Client: Which surface of the target, a bacterial thioredoxin-dependent peroxiredoxin, does this 72-residue minibinder cover?

The target sequence: MSLTEDLASFSAQSSERIPPEVKAVMQQAAGELATSGIVNHSLRIGDKIPDVILPNVIGETVSIQNLLKYGSVVISFYRGGWCPYCNLELRALQQALPEIQAQGAILVAISPQTPDNSLSTVEKTKLSFEVLSDVGNYVAREFGLVFTVPENLRPIYANFGIDLPASNGDQTFELPIPATYIINTDGTITYAFVDTDYTQRLDPEKIITVLKDLK

The starting binder: QRGARAAYYALQNLQAWLELAERHAEENDDGFVDLIDFQLDRFRENVDPDNEEALRLAAEVEREFAAFRARR

Consultant: Its two helices cover a mostly helical surface, with target F10, P84, L88 and F160 forming a hydrophobic patch bordered by polar residues such as D6, R17, R91, K124 and N159. The structures are computed rather than measured, so every effect on binding is a prediction too.

Client: Binder L20 rests against target D6, F10 and L88. Tell me what L to V at position 20 does to affinity.

Consultant: It lowers predicted affinity, and no reliable bound arrangement emerges. The shorter, beta-branched valine probably reaches the patch less well and suits a helix less. The start remains the current lead.

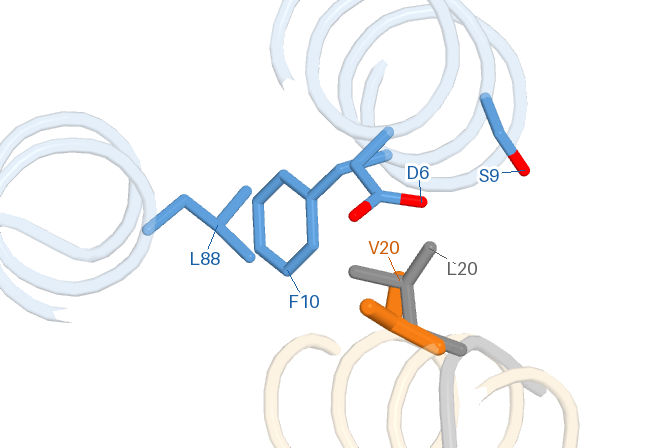
L to V at position 20 near target D6, F10 and L88, with the old side chain gray, the new one orange and target residues blue. Dashes in these pictures mark polar contacts in a single prediction; the text goes by what most predictions agree on, which may be fewer bonds.

Client: Binder Y9 touches target P19, N159 and F160, and binder D34 forms a salt bridge with target K126. With Y to F at position 9 and D to S at position 34, does the binder become less sticky?

Consultant: No, it is predicted to be about equally sticky, so neither change is kept. Of those partners, F9 retains only F160. S34 still touches K126 and hydrogen-bonds to the backbone of target K124, which may offset the losses.

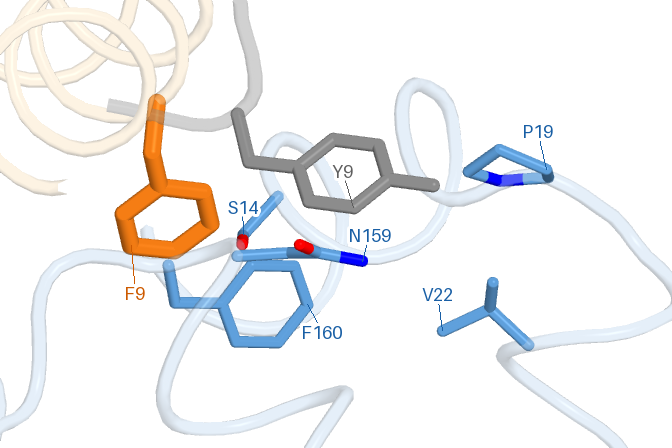
Y to F at position 9, with target P19, N159 and F160.

Client: Binder N13 touches target F10 and hydrogen-bonds to target S14. Does N to L at position 13, with Y to G at position 9 removing the ring beside target P19, give tighter binding than the current lead?

Consultant: No, modelled binding is about as tight, and the current lead stays. G9 only grazes the target, while L13 meets target F10, S14 and F160, and binder A10 also reaches F160. That hydrophobic packing may compensate for the missing ring.

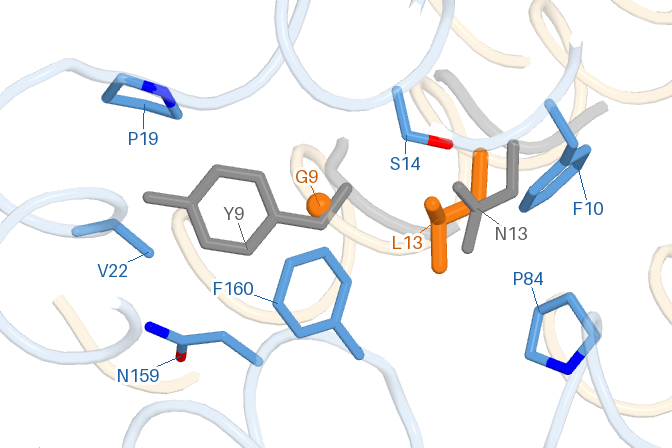
N to L at position 13 and Y to G at position 9, with target F10, S14, P19 and F160.

Client: Binder R23 touches target M1 and hydrogen-bonds to target S9, while binder E27 skims target M1 and Q95. Suppose R to Y at position 23 and E to V at position 27 were present. Would this be a poorer binder?

Consultant: Yes, a poorer one by prediction, with no dependable placement on the target. Losing the arginine's hydrogen bond could matter, but the two changes cannot be separated.

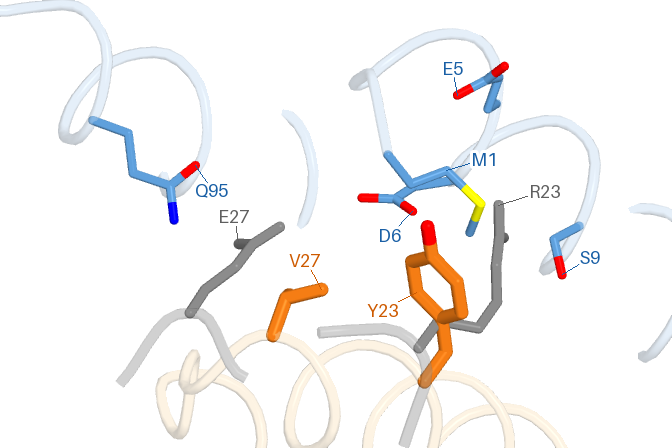
R to Y at position 23 and E to V at position 27, with target M1, S9 and Q95.

Client: Binder L35 sits against target N87. What does L to R at position 35 do to affinity?

Consultant: It lowers the computed affinity and leaves the binding geometry uncertain. A plausible reason is that it trades hydrophobic packing for a positive charge near target R91 and K124.

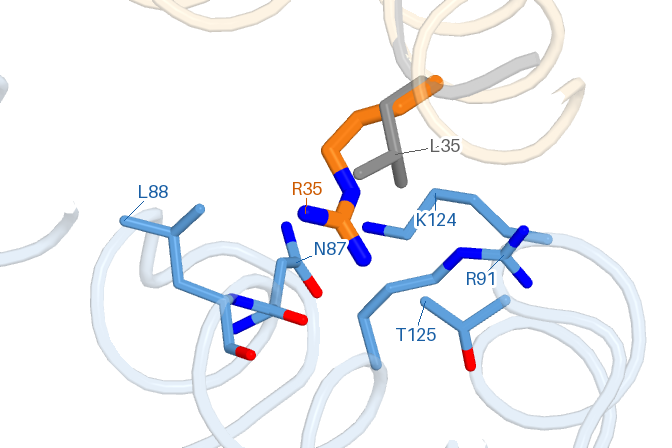
L to R at position 35, overlaid on the earlier design's pose, with target N87, L88, R91 and K124.

Client: Take Y to L at position 9 and L to W at position 20, where the old residues touch target P19 and F160, and target F10 and L88, respectively. Does the binder become less sticky?

Consultant: Yes, less sticky in the prediction, with no trustworthy pose. Since position 9 tolerates other replacements in paired changes, I suspect that tryptophan is too bulky for position 20, though this step does not isolate it.

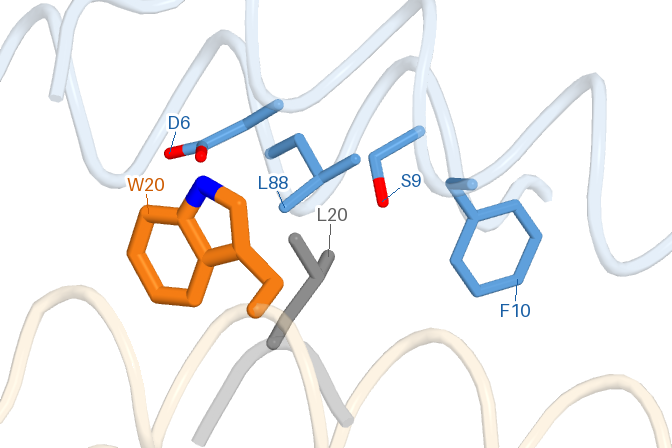
L to W at position 20, overlaid on the earlier design's pose, with target D6, F10 and L88.

Client: Binder A7, in the loop before the first helix, brushes target N159. Does A to L at position 7, with L to K at position 35 beside target N87, make it bind more tightly?

Consultant: No, it is expected to bind less tightly, and its placement is unresolved. Lysine echoes arginine, suggesting that position 35 dislikes positive charge, although L7 may contribute.

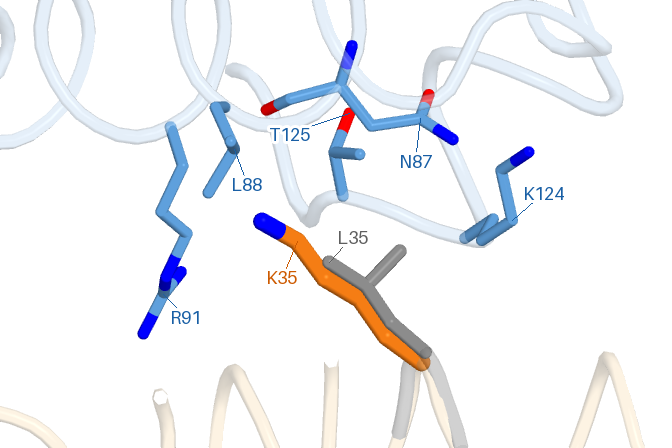
L to K at position 35, overlaid on the earlier design's pose, with target N87, R91 and K124.

Client: Binder Q12 lies against target R17 and hydrogen-bonds to its backbone. Suppose Q to Y at position 12 came with A to G at position 7, beside target N159. Would the binder be poorer?

Consultant: No, it is predicted to be far better, and becomes the current lead. Y12 lies on R17 without that hydrogen bond, and G7 lightly contacts target A158, N159 and G161. Binder Y9 gains target V22 and a backbone bond to N159, which binder A6 loses, and binder A10 meets target F160. An aromatic ring suits arginine's flat charged group, and glycine may let the loop resettle; either could explain the gain.

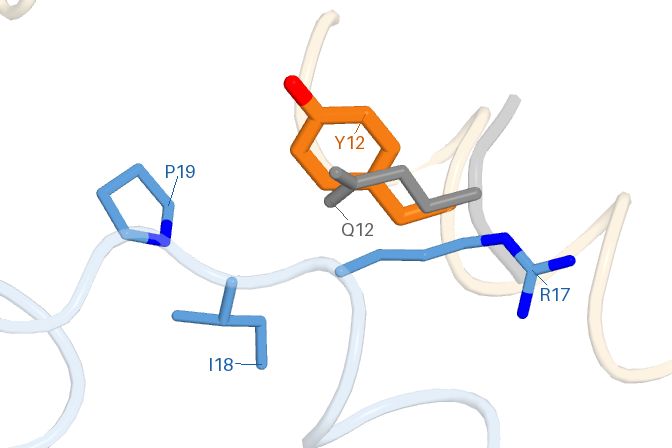
Q to Y at position 12, with target R17, I18 and P19.

Client: Binder R5 bonds through its backbone to target N159, and binder F32 leans on target L88 and R91. Tell me what R to H at position 5 plus F to Y at position 32 does to affinity.

Consultant: It lowers predicted affinity sharply. H5 touches target D163, Y32 scarcely reaches target D6 and L88, and binder F38 loses target G81 and T121. The added hydroxyl may unsettle the second helix, though H5 could share responsibility.

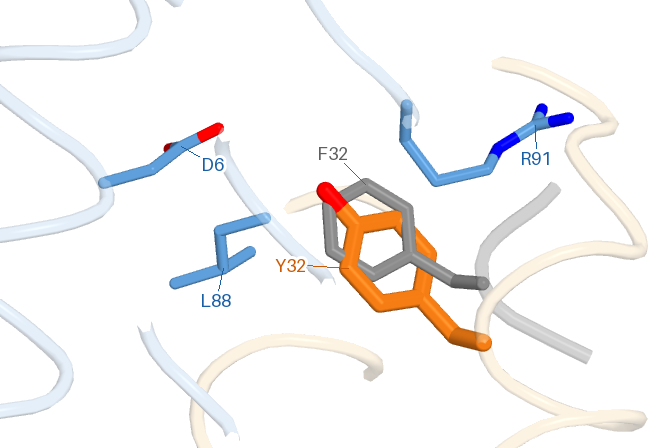
F to Y at position 32, with target D6, L88 and R91.

Client: Now pair F to Y at position 32, again at target L88 and R91, with N to D at position 46, where the asparagine grazes target G161. Is the binder less sticky?

Consultant: Yes, far less sticky as modelled. Y32 hydrogen-bonds to target D6 in place of its old packing, D46 has no lasting contact, and binder F38 loses target T121 and T125. Two large losses sharing Y32 suggest that a polar tip is unwelcome there, although neither isolates it.

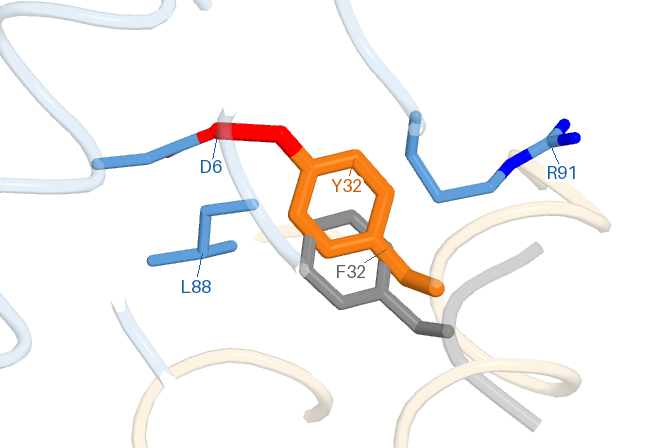
F to Y at position 32, beside target D6, L88 and R91.

Client: Binder N13 now touches target F10, S14 and F160, and binder F38 covers target G81, T121, K124 and T125. With N to Y at position 13 and F to Q at position 38, does it bind more tightly than the current lead?

Consultant: No, less tightly, by prediction. Y13 adds target P84 but gives up the S14 hydrogen bond, while Q38 keeps only K124. Losing that bond or the phenylalanine's broad packing could account for it.

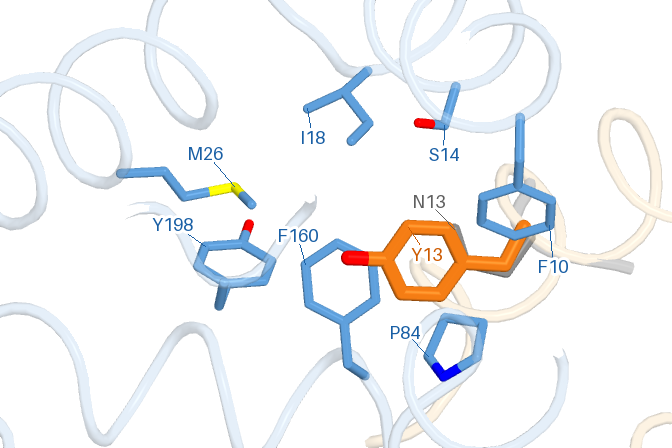
N to Y at position 13, with target F10, S14, P84 and F160.

Client: Suppose Y to R at position 12 replaced the ring on target R17, and N to I at position 13 replaced the amide bonded to target S14. Would this be a poorer binder?

Consultant: Yes, a far poorer one in the predictions. R12 hardly contacts R17, and I13 touches target F10, S14 and F160 without the hydrogen bond. Repulsion between the arginines seems the likelier cause, since hydrophobic leucine is tolerated at position 13 in an earlier pair.

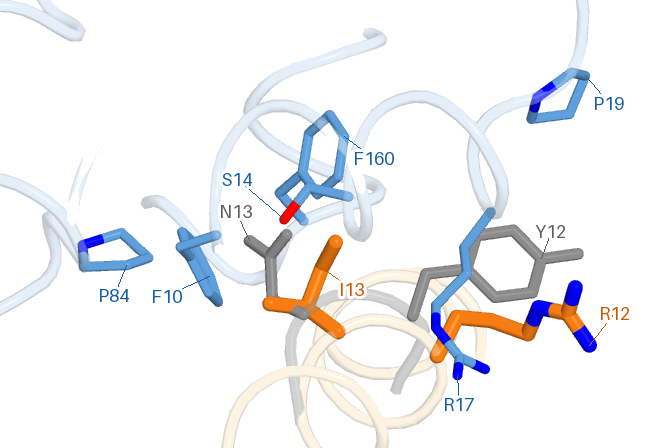
N to I at position 13 and Y to R at position 12, with target F10, S14, R17 and F160.

Client: Binder G7 skims target A158, N159 and G161, and binder D41 forms a salt bridge with target K124. What do G to N at position 7 and D to Y at position 41 do to affinity?

Consultant: They lower the expected affinity. N7 still makes only glancing contacts, and Y41 finds no stable partner. The cost may come from the lost charge pair, reduced loop freedom, or both.

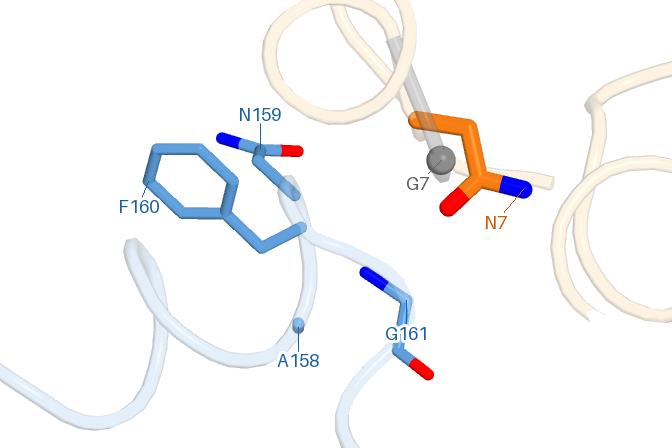
G to N at position 7, with target A158, N159, F160 and G161.

Client: Binder Y8, at the start of the first helix, makes a backbone-to-backbone hydrogen bond with target N159. With Y to L at position 8, does the binder become less sticky?

Consultant: No, it is predicted to be much stickier, and this becomes the current lead. L8 still bonds to N159 through its backbone, while binder Y9 gains target I18 and loses its bond to the N159 backbone. These small shifts do not explain so large a gain.

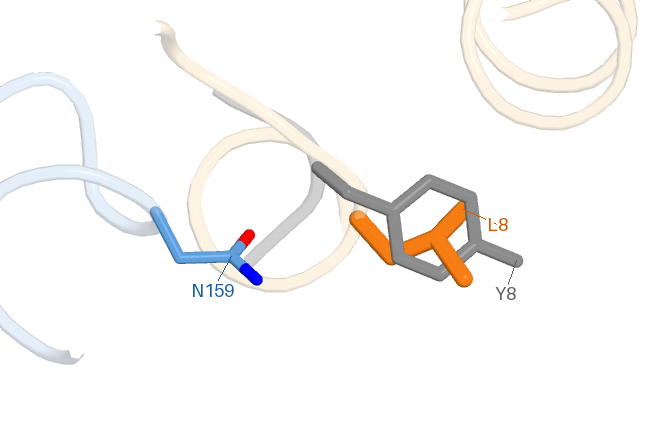
Y to L at position 8, with target N159.

Client: Binder W17 spans target F10, P84, N87 and L88, and binder F32 meets target L88 and R91. Does the variant with W to L at position 17 and F to L at position 32 bind more tightly?

Consultant: Yes, more tightly as computed, and both changes join the current lead. L17 keeps F10 and P84, L32 keeps R91, and binder L35 picks up L88. Smaller hydrophobic side chains may let the helices seat more comfortably, but neither change earns the credit alone.

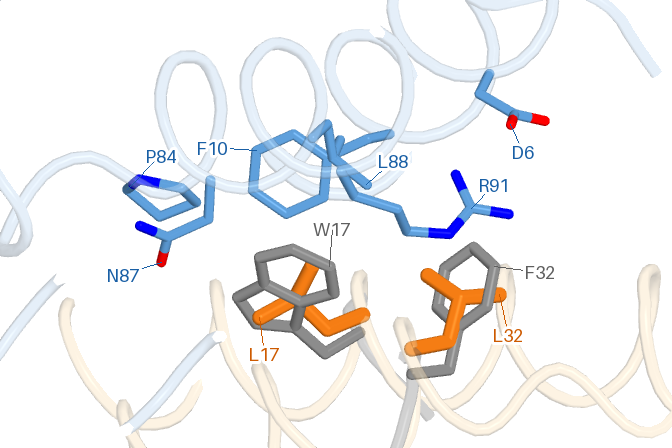
W to L at position 17 and F to L at position 32, with target F10, P84, L88 and R91.

Client: Binder Q39 hydrogen-bonds to target N87 and the backbone of target G81. Suppose Q to I at position 39 were present. Would the binder be poorer?

Consultant: Yes, predicted binding is poorer. I39 only brushes target P84, and the binder also loses bonds to the backbones of target A158 and G161. Isoleucine's side chain cannot make glutamine's hydrogen bonds, which probably explains the loss.

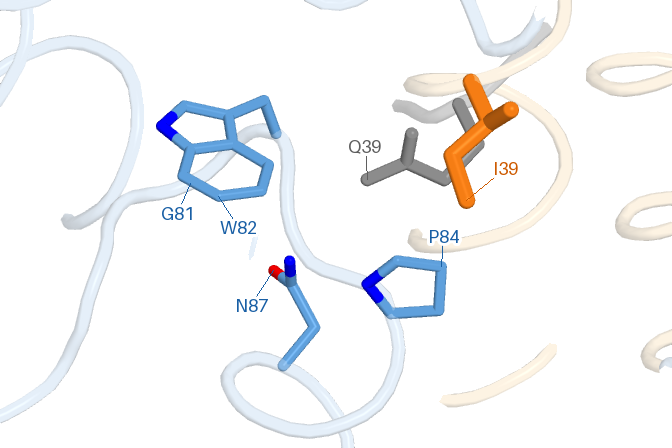
Q to I at position 39, with target G81, P84 and N87.

Client: Binder Q15 hydrogen-bonds to target R17, while binder R42 rests on target W82 and bonds to the backbone of target G161. Tell me what Q to E at position 15 with R to W at position 42 does to affinity.

Consultant: It greatly lowers modelled affinity. E15 forms a salt bridge with R17, but binder E19 loses its own. W42 touches G161 without the hydrogen bond or the W82 contact. The pair seems to swap one salt bridge for another while giving up an anchor.

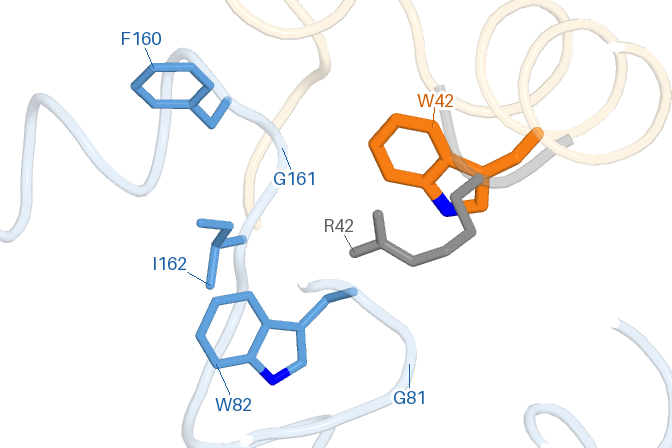
R to W at position 42, with target W82, F160 and G161.

Client: Which design ranks best overall?

Consultant: The one carrying G7, L8, Y12, L17 and L32. It is predicted to bind far better than the start, with a confidently modelled interface.

Its sequence: QRGARAGLYALYNLQALLELAERHAEENDDGLVDLIDFQLDRFRENVDPDNEEALRLAAEVEREFAAFRARR

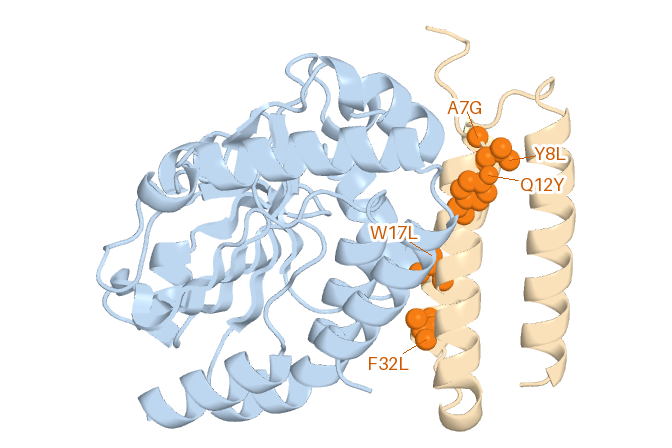
The final complex, with the target pale blue, the binder pale orange and side chains that differ from the start as orange spheres.

Client: So what does this target want from a binder?

Consultant: The predictions favor medium-sized hydrophobic side chains at the center: leucines at binder positions 17, 20, 32 and 35, covering target F10, P84, L88 and R91. Near target N159 they favor leucine at position 8, along with the pairing of glycine at 7 and a tyrosine at 12 that lies on target R17.

Around these, they favor keeping binder Q39 for its hydrogen bonds and, on evidence from paired changes, binder F38 for broad packing and R23, D41 and R42 for polar contacts. Positions 9, 13 and 34 look more forgiving, depending on the accompanying change.

They argue against valine at 20, positive charge at 35 and isoleucine at 39. Less directly, they also discourage tryptophan at 20 or 42, tyrosine at 32, and an arginine at 12 facing the target's own R17.